# Reshaping a nanobody surface against ClpS

Target, bacterial ClpS, the ATP-dependent Clp protease adapter protein: MPKGKPRAKPEGDVEVVTEKGTRTEKPRLWRVILHNDDYTTMEFVIEVLTSVFNKTAAEATDLMWQVHRRGACVAGVYTHEVAETKIGRVEAMAREAEFPFLATMERDE

Starting binder, a 115-residue nanobody: EVQLVESGGGLVQTGDSLRLSCAASGSISDAKALAWFRQAPGKQRELVARVLRDDSTYYADFAKVRFTISRDTAKQTVYLQMSSLRPEDTAVYYCAVVLRYILYWGQGTQVTVSS

Folding the sequences together gives this model.
Amino acid sequence: MPKGKPRAKPEGDVEVVTEKGTRTEKPRLWRVILHNDDYTTMEFVIEVLTSVFNKTAAEATDLMWQVHRRGACVAGVYTHEVAETKIGRVEAMAREAEFPFLATMERDE
Amino acid sequence: EVQLVESGGGLVQTGDSLRLSCAASGSISDAKALAWFRQAPGKQRELVARVLRDDSTYYADFAKVRFTISRDTAKQTVYLQMSSLRPEDTAVYYCAVVLRYILYWGQGTQVTVSS
Repeated sequence: MPKGKPRAKPEGDVEVVTEKGTRTEKPRLWRVILHNDDYTTMEFVIEVLTSVFNKTAAEATDLMWQVHRRGACVAGVYTHEVAETKIGRVEAMAREAEFPFLATMERDE
Repeated sequence: EVQLVESGGGLVQTGDSLRLSCAASGSISDAKALAWFRQAPGKQRELVARVLRDDSTYYADFAKVRFTISRDTAKQTVYLQMSSLRPEDTAVYYCAVVLRYILYWGQGTQVTVSS
């Protein structure tokens, strides 16, 4: 949705007031996005999806084709800290392989 | 946190040119990436173009010849110049900015290309 996202309403992410008793203990979730470029190989994208995001080979292949055809895909949805950790792992892999592969995150609304 | 407002969309005819603008509420000079995405009715959102901090660019196949992404960091603005527009370019176009790891989106601007 548009604030972050076209799927998200224009309303912000300050829904903290929507819960009762247990609301304050529900973490907000974040989706991790992988982005296409002209240099990163398809095999590397599949390796990232299987090793960092725990996708099966079939799931990773489908998501790799989404990245290729649409320019990006959602690799998974996690708590903020887990999403940051996974992005860090992707960045380390990309740096070692010398690919400009971009991973980002946004609120999952 | 940054807010993004797209403008410049509208109804145009096949073959026309159109420039989209995206104004950011804060500095984009430190942005890791600036991008445009689009979403046509009934379709999933797709990347149109992206520019990185080092000015390297990426374009989707449909955009490589006809569209150009650019930025003016002094005005905190990112642009998409579109030429030779076709009916299949009809979509809501969204500006996106990556600050650190976080992807921020604008609200979108409608582009409609008639036959």

Residues are numbered sequentially along each chain shown, not by an antibody scheme. Every structure and ranking described here was computed, and only laboratory experiments could confirm whether any of these designs binds.

## The site and the starting design

ClpS delivers selected proteins to the ClpAP protease for degradation. The modelled nanobody sat over a mixed surface of the target. Acidic E91 and nonpolar I87 lay on a helix, N36, D37 and D38 in a loop, and T104, M105 and E106 along an edge strand, with R70 off to one side.

The starting binder met this surface with all three CDRs and some framework. In CDR1, K32 formed a salt bridge with the target's E91. In CDR2, R50 hydrogen-bonded to the backbone of N36, and Y58 covered N36, D37 and D38. In CDR3, Y101 and L103 each paired backbone to backbone with the target's M105, while I102 lay against W30. Framework residues Q44, E46 and L47 gathered around R70, and W105 reached E106.

Each candidate below was built from the best design so far and compared with it.

## Y101K

This swap replaced a CDR3 tyrosine that packed against the target's I87 and M105. The candidate ranked higher and became the best design so far, now carrying K101. The lysine kept the contact with I87 and the backbone pairing with M105, lost the side-chain packing on M105, and gained a salt bridge with E91. A positive charge beside an acidic helix is a likely reason for the predicted gain.

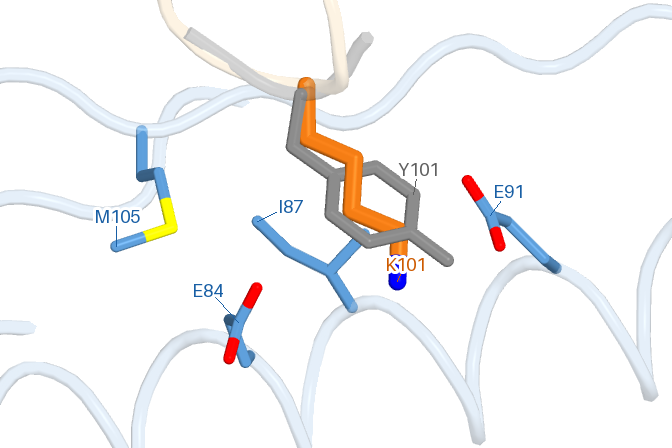
Close-up of Y101K, with the old side chain in gray, the new one in orange and the target's E84, I87, E91 and M105 in blue. The close-ups each come from a single predicted structure, whose polar contacts are dashed; only those that persist from model to model count as bonds in the text.

## L103V

Two residues along CDR3, this swap exchanged one nonpolar side chain for a smaller one. The candidate ranked far lower, and L103 stayed. Leucine's listed contact was a backbone hydrogen bond with the target's M105; with valine, the model found no reliable placement for the residue. Valine could in principle make the same backbone bond, so the contacts do not explain the size of the drop. The lost side-chain bulk may have mattered.

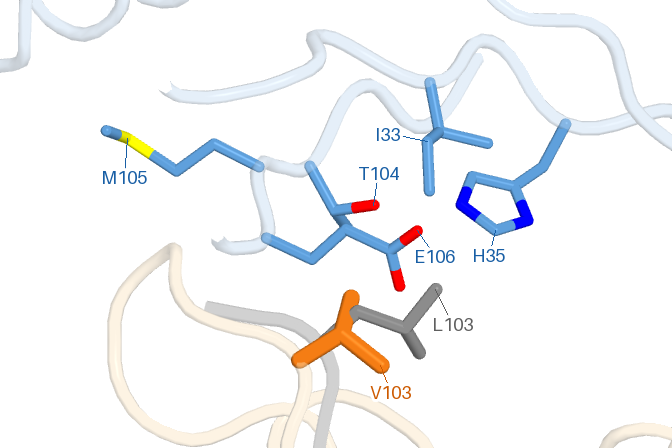
Close-up of L103V beside the target's I33, H35, T104, M105 and E106.

## L52Y

Position 52 is in CDR2, where the leucine had no steady contact with the target. By the model, the candidate was more likely to bind than its parent, and Y52 was carried forward alongside K101. The tyrosine made light contact with the target's N36, D37 and P100, and the binder's neighboring R50 now packed against H35. A larger aromatic side chain probably covered more of this loop surface.

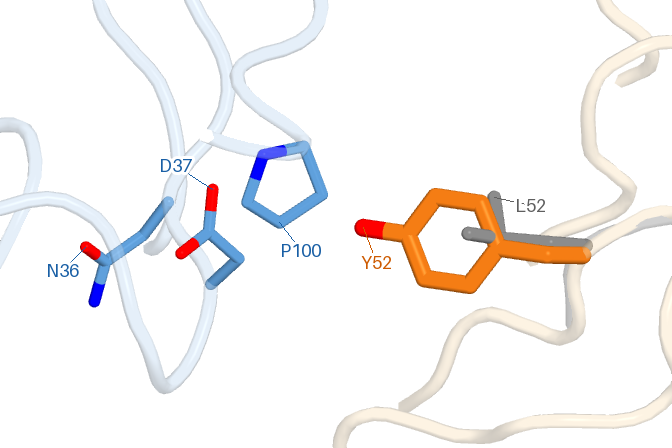
Close-up of L52Y beside the target's N36, D37 and P100.

## R50F

This swap put an uncharged aromatic ring in place of a CDR2 arginine that packed on the target's H35 and hydrogen-bonded to the backbone of N36. The candidate ranked lower, so R50 was kept. F50 still packed on H35 and added L102, but the bond to N36 was gone. Farther off, Q44 and E46 no longer packed on the target's R70, and L47 lost its backbone bond there, while K101 gained packing on E84. The likeliest cost was the arginine's polar, charged group, which phenylalanine cannot replace.

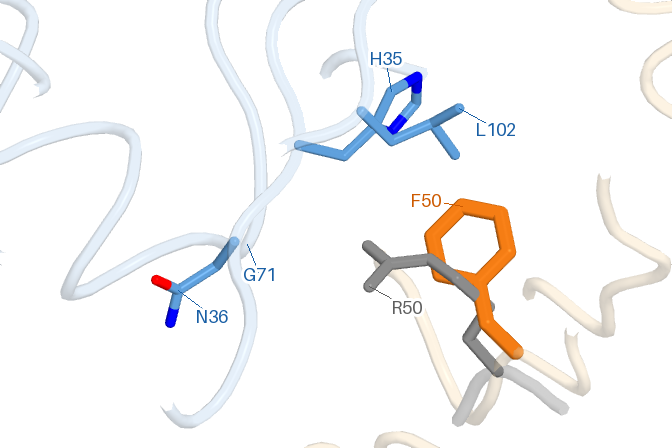
Close-up of R50F beside the target's H35, N36, G71 and L102.

## Y58N

At the far end of CDR2, Y58 hydrogen-bonded to the target's N36 and packed across N36, D37 and D38. Exchanging it for the smaller, polar asparagine left the predicted ranking about level, and the best design so far kept Y58. N58 touched the same three residues only lightly, yet the binder's R50 gained a hydrogen bond to the backbone of G71. That new bond may have offset the lost packing.

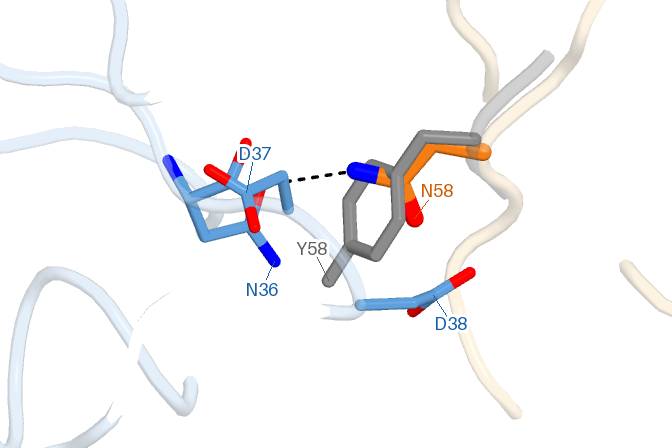
Close-up of Y58N beside the target's N36, D37 and D38.

## S56R

S56, also in CDR2, had no steady contact with the target. The longer, positively charged arginine made no real difference to the ranking, and serine was retained. R56 only brushed the target's P100, which fits so small an effect.

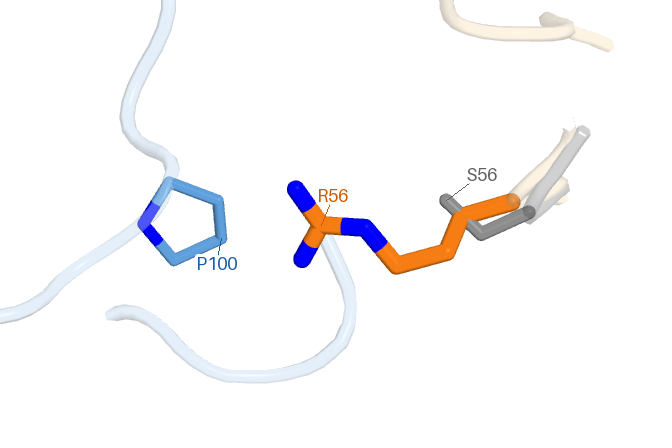
Close-up of S56R beside the target's P100.

## K101Y, I102L and L103S

These three swaps fell side by side in CDR3. In the best design so far, K101 packed on the target's I87, I102 packed on W30, and K101 and L103 both paired with the backbone of M105. The candidate ranked far lower and was set aside. The model could not place any of the three new residues reliably, so there are no new contacts to read. Polar serine in place of nonpolar leucine is one plausible problem, but the three effects cannot be separated.

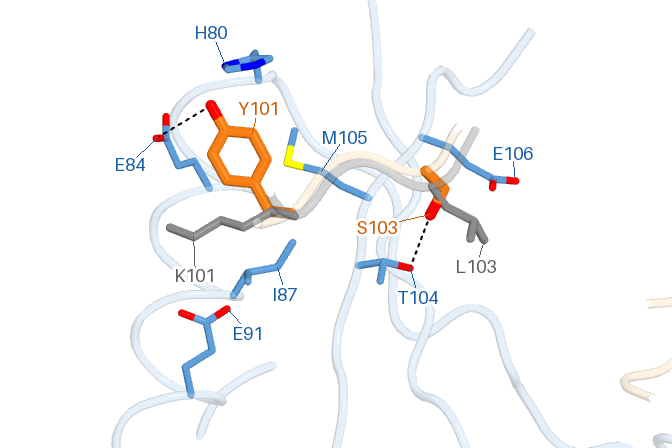
Close-up of K101Y and L103S beside the target's H80, E84, I87, E91, T104, M105 and E106.

## Y52F, S56R and Y58N

All three swaps were in CDR2, facing the target's N36 to Y39 loop and P100. Together they lifted the candidate above its parent in the ranking, and F52, R56 and N58 joined K101 in the best design so far. F52 packed on the target's D37 and L102, R56 on Y39 and P100, and N58 hydrogen-bonded to D38. Elsewhere in the binder, R50 gained a bond to the backbone of G71, and L103 gained packing on H35 and E106. S56R and Y58N had each been about neutral alone in the earlier background, and Y52F was not tried alone, so the predicted gain belongs to the set. A positive charge and a small polar group do suit an acidic, polar loop.

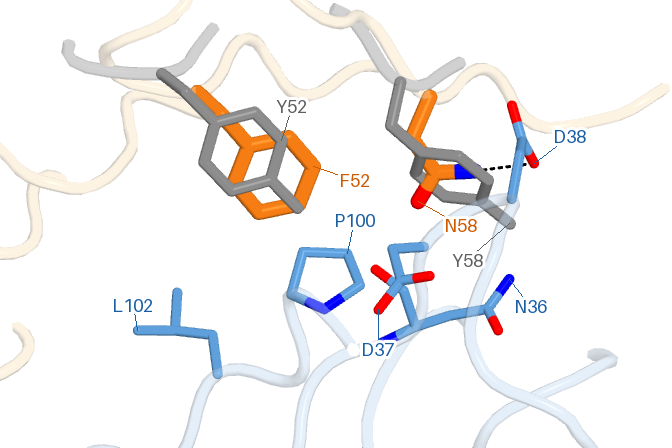
Close-up of Y58N and Y52F beside the target's N36, D37, D38, P100 and L102.

## R50L

By now R50 packed on and hydrogen-bonded to the target's H35, and also bonded to the backbone of N36 and G71. With leucine there, the candidate was much less likely to bind, by the model, and the arginine stayed. L50 made only slight contact with L102, and the whole binder shifted. F52 exchanged D37 for P100, N58 lost its bond to D38, and F37 left A72; a salt bridge from K64 to D38 and packing of K101 on E84 were new. Leucine's inability to form the arginine's hydrogen bonds is the likely root of the loss.

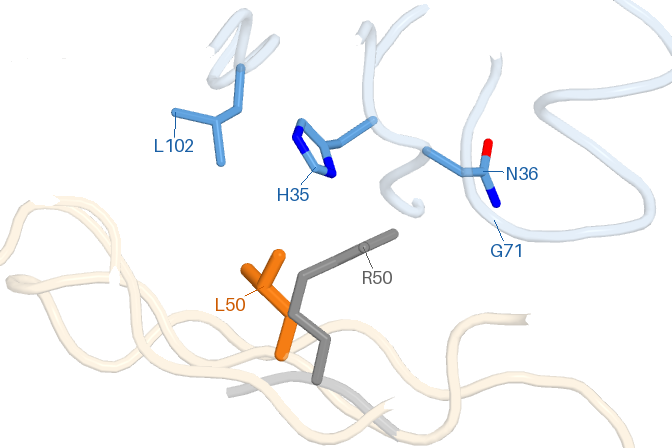
Close-up of R50L beside the target's H35, N36, G71 and L102.

## A33L

A33, a small CDR1 residue, lightly touched the target's L102. Enlarging it to leucine made the candidate rank lower, and alanine was kept. L33 itself packed well, on H35 and L102. However, R50 lost both its packing on H35 and its hydrogen bond there, gaining only packing on N36, and E46 came away from R70. The bulkier side chain probably displaced the arginine.

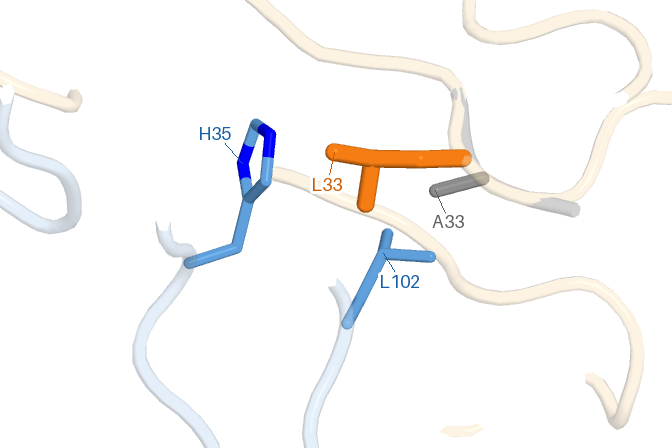
Close-up of A33L beside the target's H35 and L102.

## R50Q, I102V and L103I

One swap in CDR2 was combined here with two in CDR3. The candidate ranked far lower, leaving the best design so far unchanged. Q50 grazed the target's P100 and L102 and made none of the arginine's hydrogen bonds. V102 kept W30 and added M105; I103 kept its backbone bond to M105 but packed on T104 instead of H35 and E106. The pose moved, with K32 losing its salt bridge to E91 and Q44 its bond to R70, although F52 reached P100 and N58 reached Y39. Loss of the arginine's charge is a reasonable suspect, but this candidate does not isolate it.

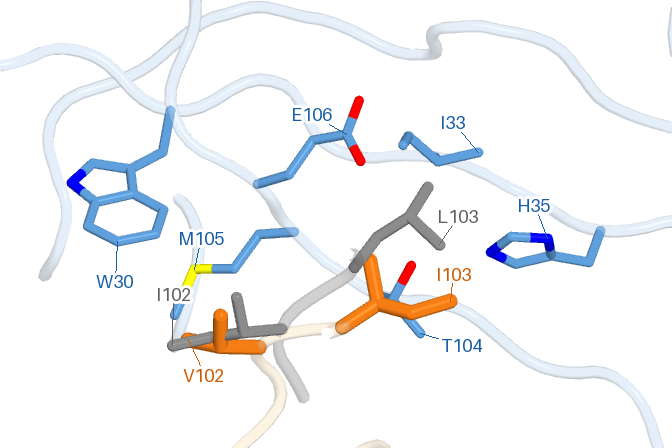
Close-up of L103I and I102V beside the target's W30, I33, H35, T104, M105 and E106.

## L103Y

This swap placed a larger aromatic side chain where L103 packed on the target's H35 and E106 and paired with the backbone of M105. The ranking hardly moved, and leucine was retained. Y103 packed on H35, L102 and T104 but gave up the backbone pairing. The pose shifted as well: F37 lost A72 and Q44 lost R70, while R50 gained L102, F52 gained P100, and R56 hydrogen-bonded to the backbone of E98. The added contacts may roughly have paid for those lost.

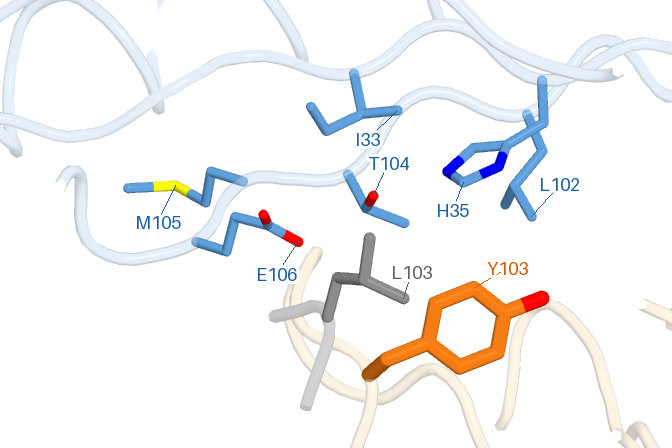
Close-up of L103Y beside the target's I33, H35, L102, T104, M105 and E106.

## R50Q, R56Y and L103Y

Two CDR2 arginines and the CDR3 leucine were exchanged together. The candidate ranked far lower and was not adopted. None of the three new residues had a reliable placement, so the contacts cannot show what failed. L103Y alone had been about neutral, which points toward the arginine swaps or the combination. Removing two positive charges near an acidic loop may have contributed.

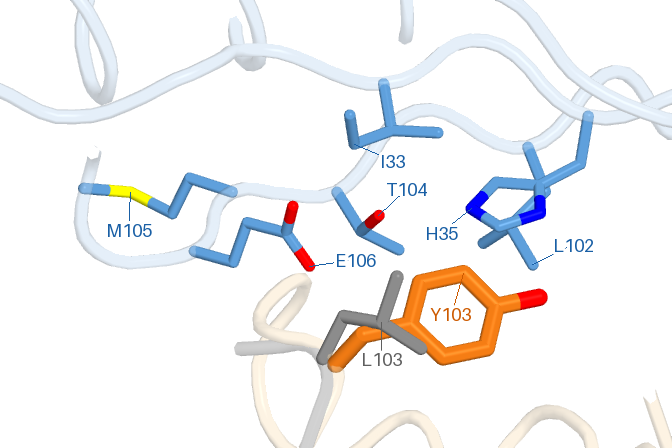
Close-up of L103Y, with the variant laid onto the earlier design's pose, beside the target's I33, H35, L102, T104, M105 and E106.

## V98P

V98, at the start of CDR3, packed on the target's T104. Proline in its place ranked about the same, and valine stayed. P98 held the contact with T104. Around it, K101 gained a salt bridge with E91 and packing on E84, and N58 packed on D38, while F52 lost L102 and L103 lost E106. Both side chains are nonpolar and modest in size, which fits the near-tie.

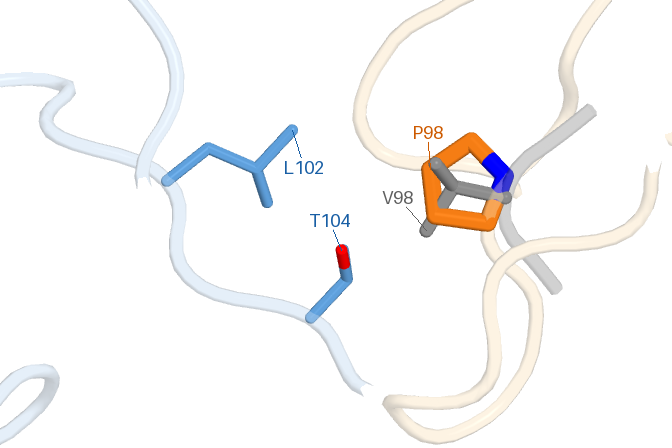
Close-up of V98P beside the target's L102 and T104.

## T57I

T57, in CDR2, only skimmed the target's D38. Isoleucine there gave a candidate the model could hardly tell from its parent, so threonine was kept. I57 made the same faint contact. A salt bridge between K101 and the target's E91 appeared without a clear change in rank. With so little contact at position 57, a small effect is unsurprising.

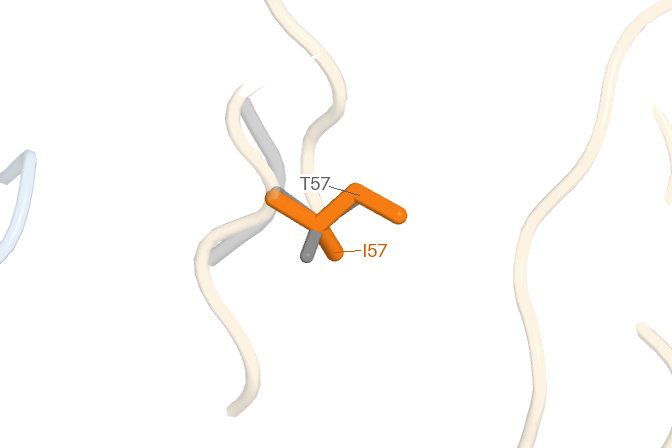
Close-up of T57I, where no target residue is close enough to be drawn.

## L103I

This swap changed the shape of the CDR3 side chain but not its size or nonpolar character. The candidate ranked level with the best design so far, which kept L103. I103 retained the backbone bond to the target's M105 and the packing on E106, trading H35 for T104. Similar bulk and polarity probably explain the tie.

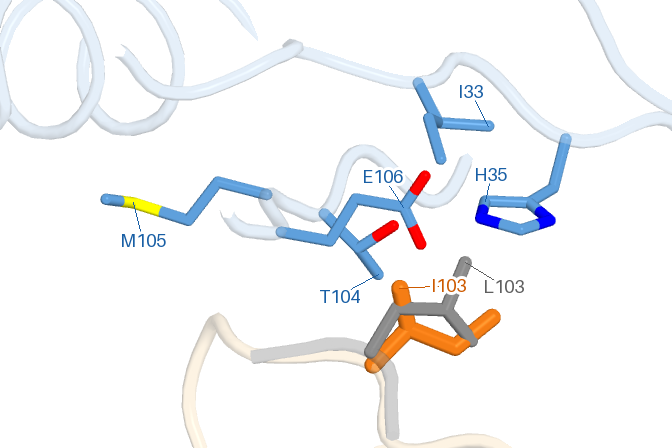
Close-up of L103I beside the target's I33, H35, T104, M105 and E106.

## The final design

The overall best carries L52F, S56R, Y58N and Y101K relative to the start, and is predicted to be far more likely to bind.

Final binder: EVQLVESGGGLVQTGDSLRLSCAASGSISDAKALAWFRQAPGKQRELVARVFRDDRTNYADFAKVRFTISRDTAKQTVYLQMSSLRPEDTAVYYCAVVLRKILYWGQGTQVTVSS

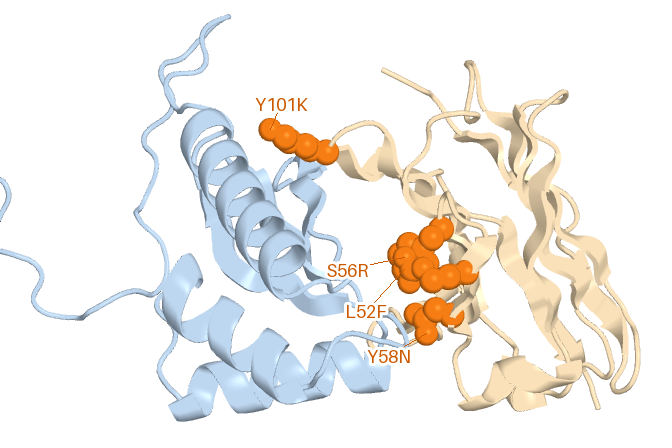
The whole final complex, with the target in pale blue, the binder in pale orange and the side chains that differ from the start as orange spheres.

## What this target wants from a binder

The predictions favor, above all, an arginine at binder position 50, where it can hydrogen-bond to the target's H35 and to the backbone of N36 and G71. Phenylalanine and leucine each ranked lower there, and glutamine appeared only in combinations that did badly. Position 33 is best kept small, since leucine there disturbed R50.

Position 52 favors an aromatic side chain over leucine. Phenylalanine is a good choice beside R56 and N58, though its own share of that gain is unknown. Arginine at 56 and asparagine at 58 suit the polar, acidic loop as part of that set; alone, neither moved the ranking.

In CDR3, lysine at 101 is favored over the original tyrosine, near the target's acidic E84 and E91, although its salt bridge came and went between models. Position 103 wants a side chain with bulk: leucine, isoleucine and tyrosine ranked about level, while valine fell far behind. Isoleucine at 102 covers W30 and is worth keeping, but its replacements were tried only alongside other swaps. Positions 57 and 98 tolerated the single changes tried.

The main things to avoid are removing the positive charge at 50, crowding it from 33, and trimming 103.